# Minibinder edits against a bacterial kinase

Target, a bacterial kinase (possibly a single domain): MEAILFIGLPASGKSSFYKERFFNTHLRISLDLLKTRNRERQILNACLATDQRVVIDNTSPTRQQRGTLIEAIRAARVRYQIVGYYFQSQVNDCLRRNLERAERVPDVAIYSAAKQLELPTWEEGFDQLFYVRMHEGKFVVEEWRDEI

Starting binder: HRTRAEEEALARRKIRRAKRLLRESTDERDRADLEWLIRKLEDGINNGTPLSVTLEFLEMIEAKIEAAR

The two are predicted to dock like this:
């Protein structure tokens, strides 16, 4: 089983990457759609209880917030591979992309997330980590390196 | 250094003030910022997540709105 955590600012490309790579294979758990952490946790637990492949698409920028999700996944009845995708999170690019989105967030959501954002570390319990950036309208995915 | 209980009490007072400003505001950007910040504080209180960054941004937005009066 595979559980994927997206990490990055609003408008960093997370939802588009999900559509391109995971739409047909993984259920999407979106905090923006669910509105509350309580609902996010209830849906995650239902997915884990039914052995679903999942993508957690939210703005949990801190290691502590991600740690709560990773802990829940590790407690699942089957073993999950926990995969992190860190999206290049340049504030000005995210602000610009947000203006182009049909469903925009307030700018304060981007600034707030940027202030809190912590790079992923292997010590959080990821089995795999990737770095994602956009180049000429395409996603470029690289294996995580500590010096990024 | 505030305790969590003191931080939640501050957050509840700030939510009340922010809701008054929301009712009075006609600027759509200010309204969107206030609504988002209120929701984040309420969610943080209910789920025990950190409040300090959201409080900081709420204070900045409130000061902006009050300066424009």
């Amino acid at each position: 089983m595979e559980a994927i955590l997206f990490i990055g600012l609003p408008a960093s490309g997370k939802s588009s990457f999900y559509k391109e790579r995971f739409f047909n294979t993984h259920l999407r758990i979106s905090l923006d759609l669910l509105k509350t952490r309580n609902r996010e946790r209830q849906i995650l637990n239902a997915c884990l209880a039914t052995d679903q492949r999942v993508v957690i698409d939210n703005t949990s920028p801190t290691r502590q917030q991600r740690g709560t999700l990773i802990e829940a996944i590790r407690a699942a009845r089957v073993r999950y591979q926990i995969v992190g995708y860190y999206f290049q999170s340049q504030v000005n690019d995210c602000l610009r992309r947000n203006l182009e989105r049909a469903e925009r967030v307030p700018d304060v959501a981007i600034y707030s997330a940027a202030k809190q954002l912590e790079l992923p570390t292997w010590e959080e319990g990821f089995d795999q980590l990737f770095y994602v950036r956009m180049h000429e309208g395409k996603f470029v995915v690289e294996e995580w390196r500590d010096e990024i | 250094h505030r305790t969590r209980a003191e931080e939640e009490a501050l957050a509840r007072r700030k939510i009340r003030r922010a809701k008054r400003l929301l009712r009075e505001s006609t600027d759509e950007r200010d309204r969107a910022d206030l609504e988002w910040l209120i929701r984040k504080l309420e969610d943080g209180i209910n789920n025990g997540t950190p409040l300090s960054v959201t409080l900081e941004f709420l204070e900045m937005i409130e000061a902006k709105i009050e300066a424009a009066r």

All structures and effects described here are computed predictions, and no binding has been measured.

## Mutant 1

Three edits are made to the starting binder, which serves as the first template: Asn47 to Asp, Glu56 to Lys and Phe57 to Gln. Predicted affinity decreases sharply, and the template is kept. The mutant has no reliable bound position, so only the old contacts offer clues. In helix 3, Phe57 lies against target Val108, Tyr111, Ser112 and Lys115, and Glu56 forms a salt bridge with that lysine. Losing the ring while bringing two positive charges together may undermine this patch.

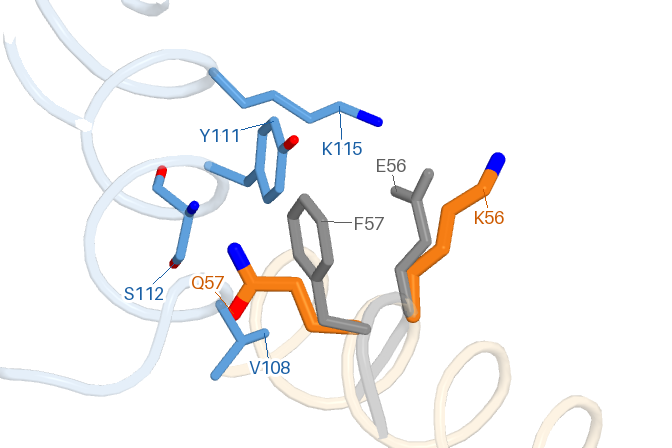
Phe57 to Gln and Glu56 to Lys, overlaid on the template's pose, with old side chains gray, new ones orange, and target Val108, Tyr111, Ser112 and Lys115 blue. Throughout, dashed lines are the polar contacts of just the one model drawn; the description keeps to bonds found in a majority of the models.

## Mutant 2

With Leu37 to Trp, Asp43 to Phe and Val53 to Met, the modelled interaction gets much weaker, and the edits are dropped. No dependable complex emerges. In the template, Leu37 rests on target Val108, Val53 meets target Lys115 and Gln116, and Asp43 grazes target Thr36 and Arg37. All three replacements are larger, so crowding is a plausible cause.

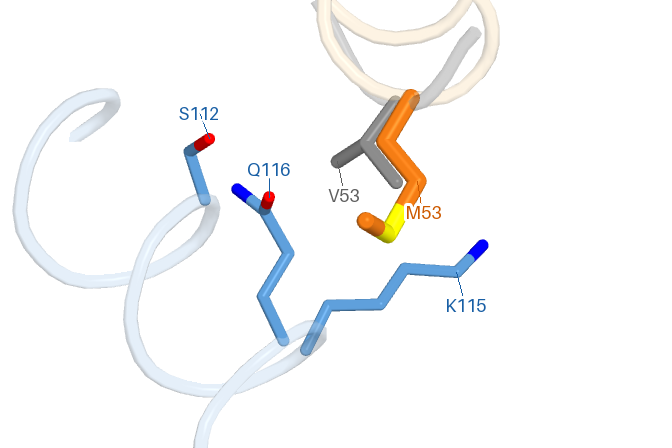
Val53 to Met, overlaid on the template's pose beside target Ser112, Lys115 and Gln116.

## Mutant 3

Ala32 to Leu, Leu37 to Val and Glu56 to Asp are together expected to hurt badly, and none is kept. The binder's placement becomes uncertain. The edits add bulk where Ala32 meets target Pro106 and shorten the side chains that reach target Val108 and Lys115. Charge and hydrophobic character are conserved, which suggests a problem of fit.

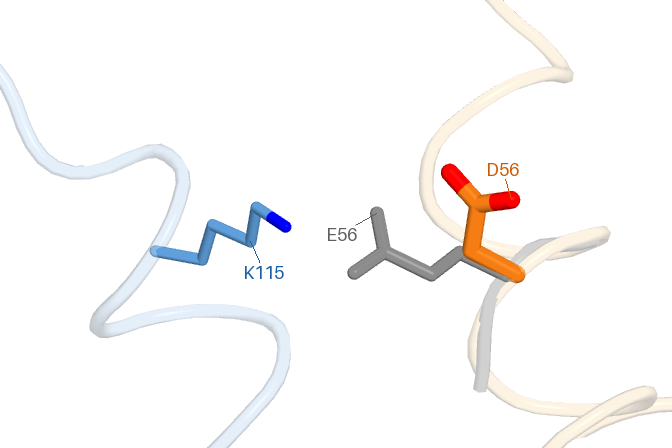
Glu56 to Asp, overlaid on the template's pose beside target Lys115.

## Mutant 4

The edits are Asn46 to Glu, Asn47 to Asp and Glu56 to Phe. Predicted affinity increases, and this mutant becomes the template. Asn47 only skims target Arg37 and Asn38, whereas Asp47 settles against the arginine. Binder Lys40 also no longer holds its positive charge near that arginine. Phe56 trades the salt bridge for packing against target Lys115, and position 46 has no lasting contact in either form. A more acidic helix 2 may suit target Arg37, though no edit is tested alone.

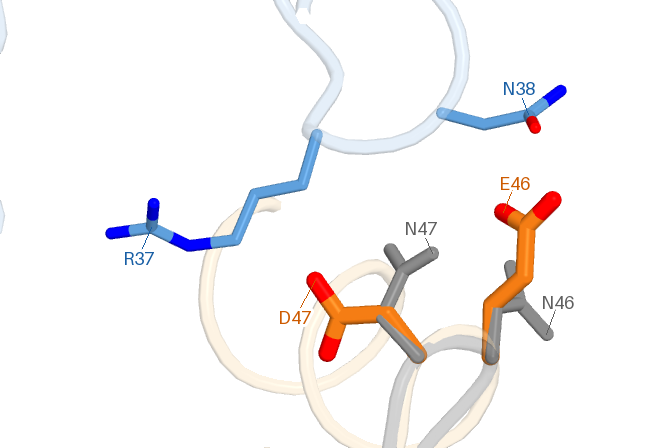
Asn47 to Asp and Asn46 to Glu, with target Arg37 and Asn38.

## Mutant 5

Combining Asp33 to Val, Thr49 to Trp and Val53 to Gln makes the modelled interaction far weaker, so the template stands. The mutant cannot be placed with confidence. Asp33 normally sits against target Val108, and the loop residue Thr49 brushes target Arg37 and Gln65. A bulky indole may not fit that loop, and glutamine may pack less well than valine against target Lys115 and Gln116.

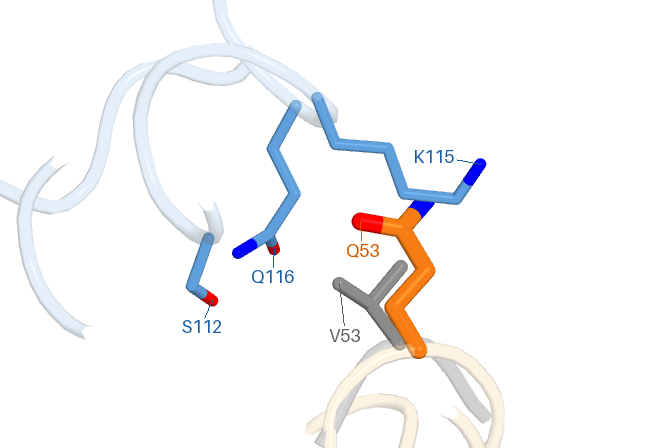
Val53 to Gln, overlaid on the template's pose near target Ser112, Lys115 and Gln116.

## Mutant 6

Val53 to Met is paired with Phe57 to Tyr. Predicted affinity decreases greatly, and both are discarded. There is no trustworthy bound structure. The original residues lie a turn apart on helix 3 and share target Lys115 as a partner. This surface may have little room for a longer chain or an added hydroxyl, but either edit could be responsible.

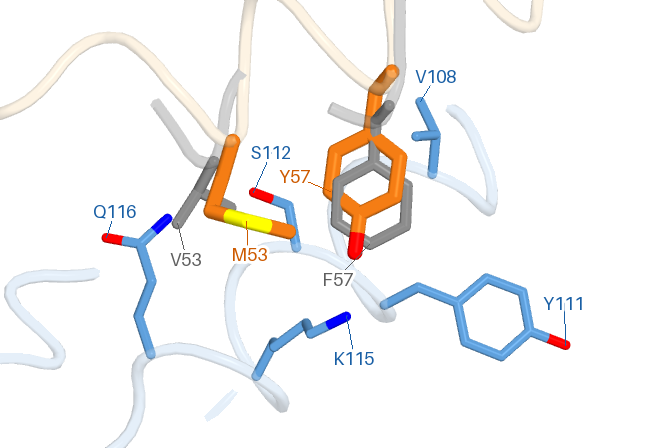
Phe57 to Tyr and Val53 to Met, with target Val108, Tyr111, Ser112, Lys115 and Gln116.

## Mutant 7

Helix 2 receives Leu37 to Phe, Arg39 to Gly and Asp43 to Tyr. The set is expected to hurt severely and is not kept. Its binding mode is unresolved. Arg39 and Asp43 make only glancing contact with target Lys35, so little direct contact is at stake there. Likelier problems are a rigid ring where leucine fits against target Val108, and glycine's tendency to loosen a helix.

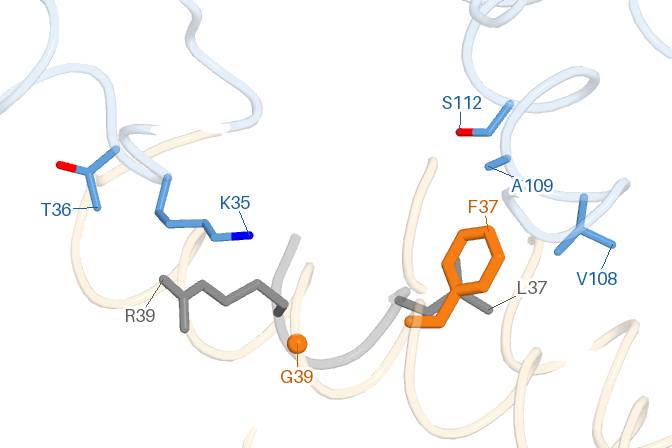
Leu37 to Phe and Arg39 to Gly, with target Lys35, Thr36, Val108, Ala109 and Ser112.

## Mutant 8

After Asp33 to Phe, Arg39 to Gln and Phe57 to Asn, the modelled interaction gets much weaker, and the template is unchanged. No convincing pose is found. A small, polar asparagine probably cannot cover the surface that Phe57 spans from target Val108 to Lys115. A ring at position 33 could also crowd that valine.

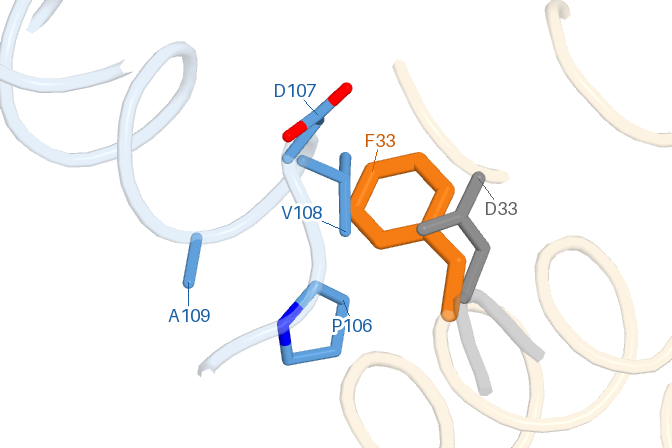
Asp33 to Phe, overlaid on the template's pose near target Pro106, Asp107, Val108 and Ala109.

## Mutant 9

Asp33 to Asn and Trp36 to Tyr leave predicted affinity about the same, so the template stays. Asn33 keeps the packing against target Val108 and adds hydrogen bonds to that residue's backbone and to target Asp107. Tyr36 still covers target Pro106, Val108 and Ala109 but lacks tryptophan's reach to Ser112. A gain at one position may offset a loss at the other.

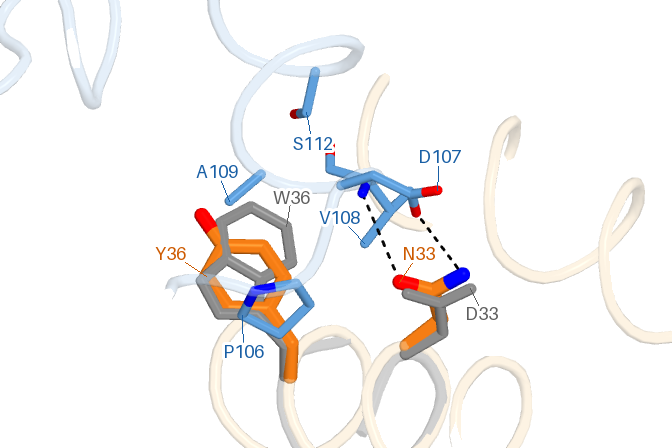
Trp36 to Tyr and Asp33 to Asn, with target Pro106, Asp107, Val108, Ala109 and Ser112.

## Mutant 10

This mutant carries Arg39 to Phe, Asp43 to Pro and Asp47 to Thr. Predicted affinity decreases steeply, and the edits are dropped. Thr47 loses aspartate's contact with target Arg37. Phe39 only grazes target Lys35, as arginine does, and Pro43 gives up even that light touch. Proline may also distort helix 2, since it cannot donate a backbone hydrogen bond.

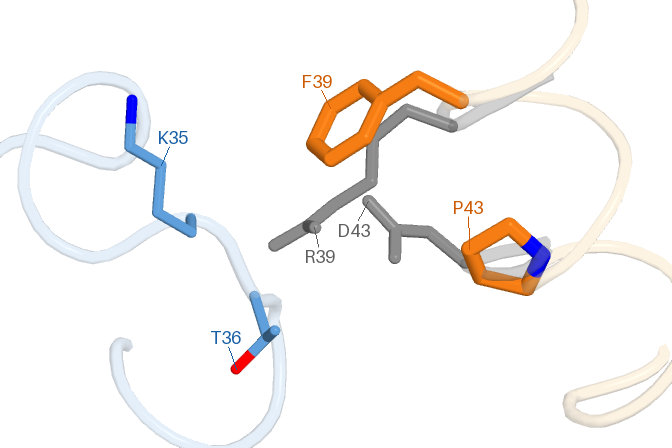
Arg39 to Phe and Asp43 to Pro, with target Lys35 and Thr36.

## Mutant 11

With Glu7 to Asp and Asp33 to Asn, the modelled interaction gets stronger, and both edits enter the template. Asn33 again hydrogen bonds to target Asp107 and the Val108 backbone. Replacing an acid with a neutral hydrogen bond donor makes chemical sense beside a target carboxylate. Position 7, in helix 1, has no stable target contact before or after, but an indirect contribution cannot be excluded.

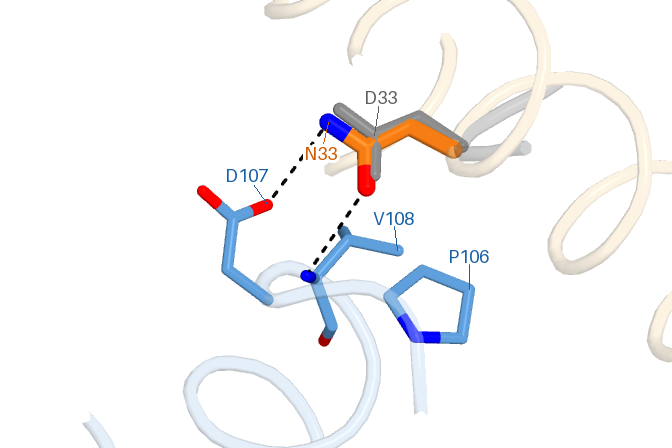
Asp33 to Asn, with target Pro106, Asp107 and Val108.

## Mutant 12

Arg29 to Lys and Asn33 to Ile are expected to hurt a great deal, and neither is kept. Despite its positive charge, Lys29 does not maintain arginine's salt bridge to target Asp107. Ile33 still touches target Val108, but its side chain cannot form asparagine's hydrogen bonds. Binder Ala32 and Leu37 also come away from target Pro106 and Val108, respectively, suggesting that this end of helix 2 loosens.

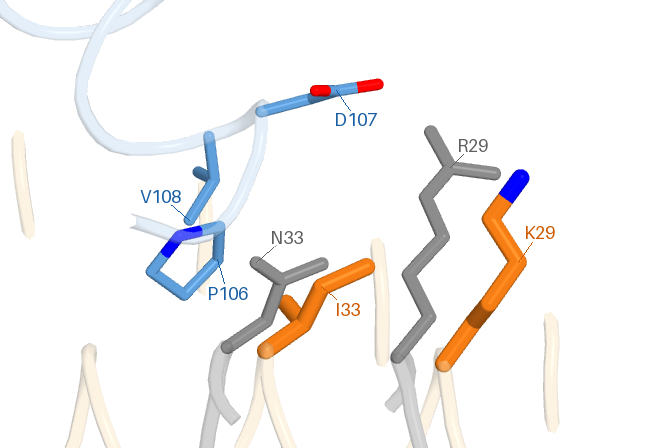
Asn33 to Ile and Arg29 to Lys, with target Pro106, Asp107 and Val108.

## Mutant 13

The edits are Asn33 to Ala, Lys40 to Glu and Phe56 to Glu. Predicted affinity increases, making this the new template. Glu40 forms a salt bridge with target Arg37, where lysine has no steady partner, and Glu56 restores the bridge to target Lys115. Binder Asp43 now packs against target Arg37 and hydrogen bonds to its backbone, while binder Thr49 settles onto target Gln65.

In exchange, Ala33 loses asparagine's hydrogen bonds and only skims target Pro106 and Val108. Binder Ala32 loses its packing on that proline, and Trp36 on that valine. The gains around the target's basic residues seem to outweigh these losses, although the three edits cannot be separated.

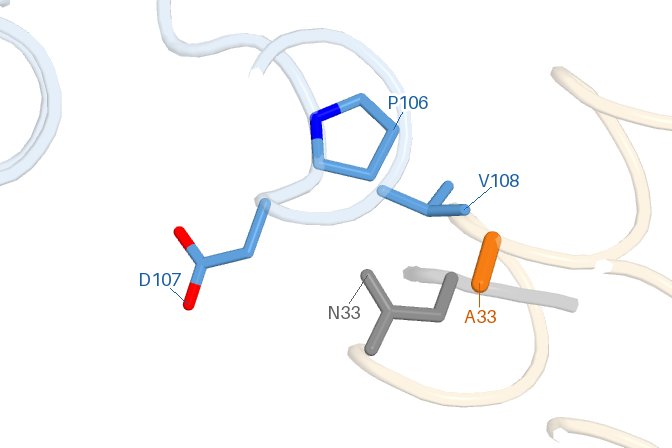
Asn33 to Ala, with target Pro106, Asp107 and Val108.

## Mutant 14

Asp47 to Tyr and Glu56 to Trp are expected to make little difference, and the template is retained. Both salt bridges give way to packing: Tyr47 lies on target Arg37 and Asn38, and Trp56 on target Lys115. Binder Glu46 gains a hydrogen bond to target Asn38 and Trp36 regains target Val108, while binder Arg39 and Pro50 lose their packing on target Lys35 and Gln64. Rings laid along long basic side chains may roughly compensate for the lost charge pairs.

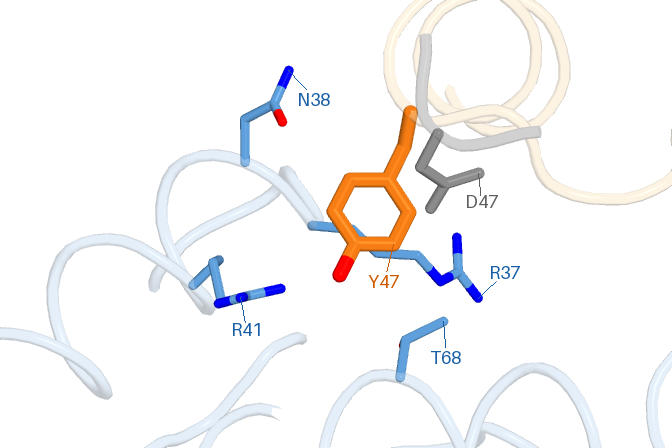
Asp47 to Tyr, with target Arg37, Asn38, Arg41 and Thr68.

## Mutant 15

With Ala33 to Met and Asp43 to Asn, the modelled interaction gets weaker, so the edits are set aside. Asn43 stays against target Thr36 and hydrogen bonds to the target's Lys35 backbone, but it loses aspartate's salt bridge, packing and backbone hydrogen bond with target Arg37. Gains elsewhere, including Met33 and Trp36 against target Val108, apparently do not compensate. The charge at position 43 may therefore matter in this template.

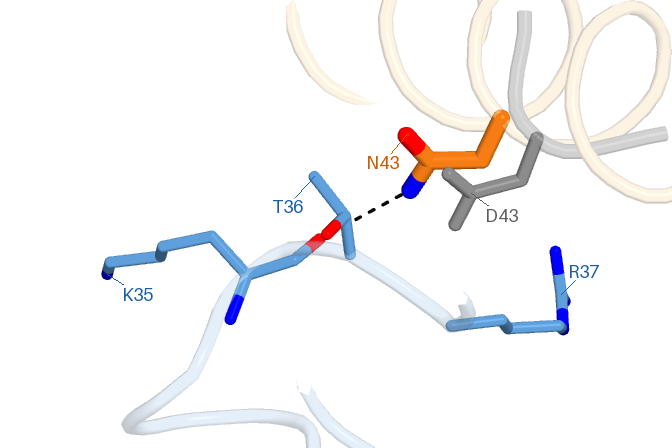
Asp43 to Asn, with target Lys35, Thr36 and Arg37.

## Mutant 16

Glu40 to Gln, Thr54 to Tyr and Phe57 to His bring a large decrease in predicted affinity and are not carried forward. Neutral Gln40 loses the salt bridge to target Arg37. His57 keeps most of phenylalanine's partners and hydrogen bonds to target Ser112, but no longer reaches Lys115. Tyr54 lies against that serine and hydrogen bonds to target Gln116. The new hydrogen bonds seem a poor exchange for a charge pair and a hydrophobic ring.

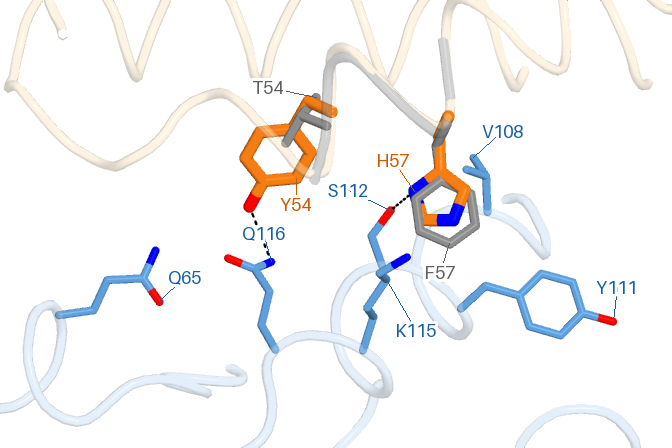
Phe57 to His and Thr54 to Tyr, with target Val108, Tyr111, Ser112, Lys115 and Gln116.

## Mutant 17

Trp36 to Asn comes with Gly44 to Glu and Gly48 to Thr. The modelled interaction gets far weaker, and the template holds. The mutant has no well-defined place on the target. Asparagine is probably too small to replace tryptophan across target Pro106, Ala109 and Ser112. Gly44 sits close to target Arg37, and the Gly48 backbone hydrogen bonds to target Gln64, so added side chains could crowd the interface or reshape the loop.

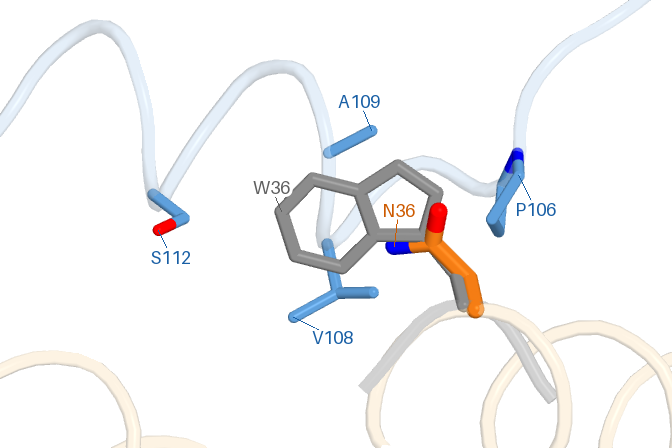
Trp36 to Asn, overlaid on the template's pose near target Pro106, Val108, Ala109 and Ser112.

## Mutant 18

Together, Ala32 to Ile, Leu37 to Lys and Asp47 to Ala are expected to hurt badly, and they are discarded. The complex is too uncertain to show new contacts. Lysine would put a charge against hydrophobic target Val108, and alanine cannot keep the salt bridge to target Arg37. Ile32 also adds bulk near target Pro106. Any of these could contribute.

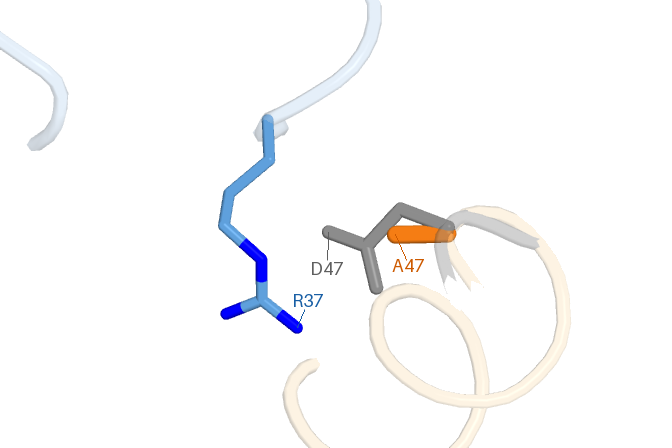
Asp47 to Ala, overlaid on the template's pose beside target Arg37.

## Mutant 19

The edits are Gly44 to Gln, Glu46 to Arg and Thr49 to Asn. Predicted affinity decreases, and the template is kept. Gln44 finds no steady partner, Arg46 brushes target Asn38 just as glutamate does, and Asn49 loosens threonine's contact with target Gln65. Binder Asp47 now packs against target Arg37 without a salt bridge, and Arg39 loses its packing on target Lys35. A less acidic end to helix 2 may be part of the explanation.

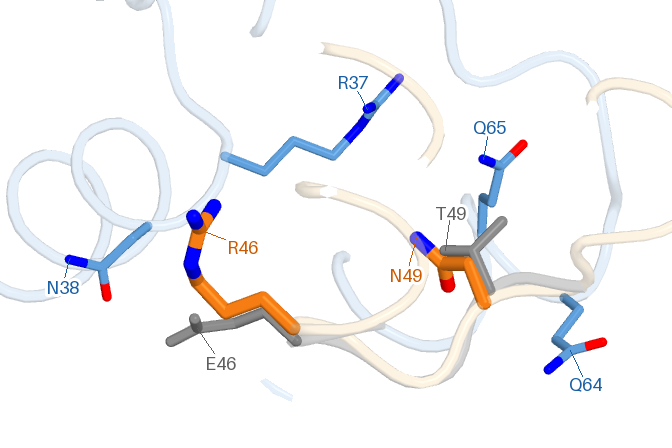
Thr49 to Asn and Glu46 to Arg, with target Arg37, Asn38, Gln64 and Gln65.

## What the predictions favor

The best design is mutant 13, with a predicted affinity far above that of the starting binder. It carries Glu7 to Asp, Asp33 to Ala, Lys40 to Glu, Asn46 to Glu and Asn47 to Asp, with position 56 back at glutamate.

Final binder: HRTRAEDEALARRKIRRAKRLLRESTDERDRAALEWLIRELEDGIEDGTPLSVTLEFLEMIEAKIEAAR

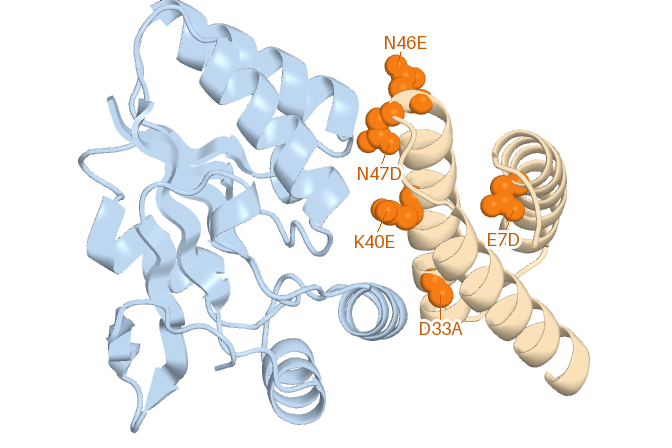
The final complex, with the target pale blue, the binder pale orange and side chains that differ from the start as orange spheres.

The predictions favor a binder that pairs an acidic patch with a closely fitted hydrophobic one, although every mutant combines edits and the role of each position is inferred. Binder Glu40, Asp43 and Asp47 all form salt bridges with target Arg37, and Glu56 pairs with target Lys115. Aromatic residues at 47 and 56 are tolerated together. In the binder's loop, Gly48, Thr49 and Pro50 meet target Gln64 and Gln65.

The target surface from Pro106 to Gln116 appears to want a large aromatic at binder position 36, leucine at 37, valine at 53 and phenylalanine at 57. Every mutant that alters 37, 53 or 57 has much lower predicted affinity, even when the edits are conservative. Position 33 accommodates alanine or a hydrogen-bonding asparagine, whereas larger hydrophobic residues there appear only in mutants predicted to bind more weakly. The predictions also argue against neutralizing the acids at 40 and 43, adding positive charge near target Arg37, putting proline or glycine into helix 2, and enlarging the small loop residues.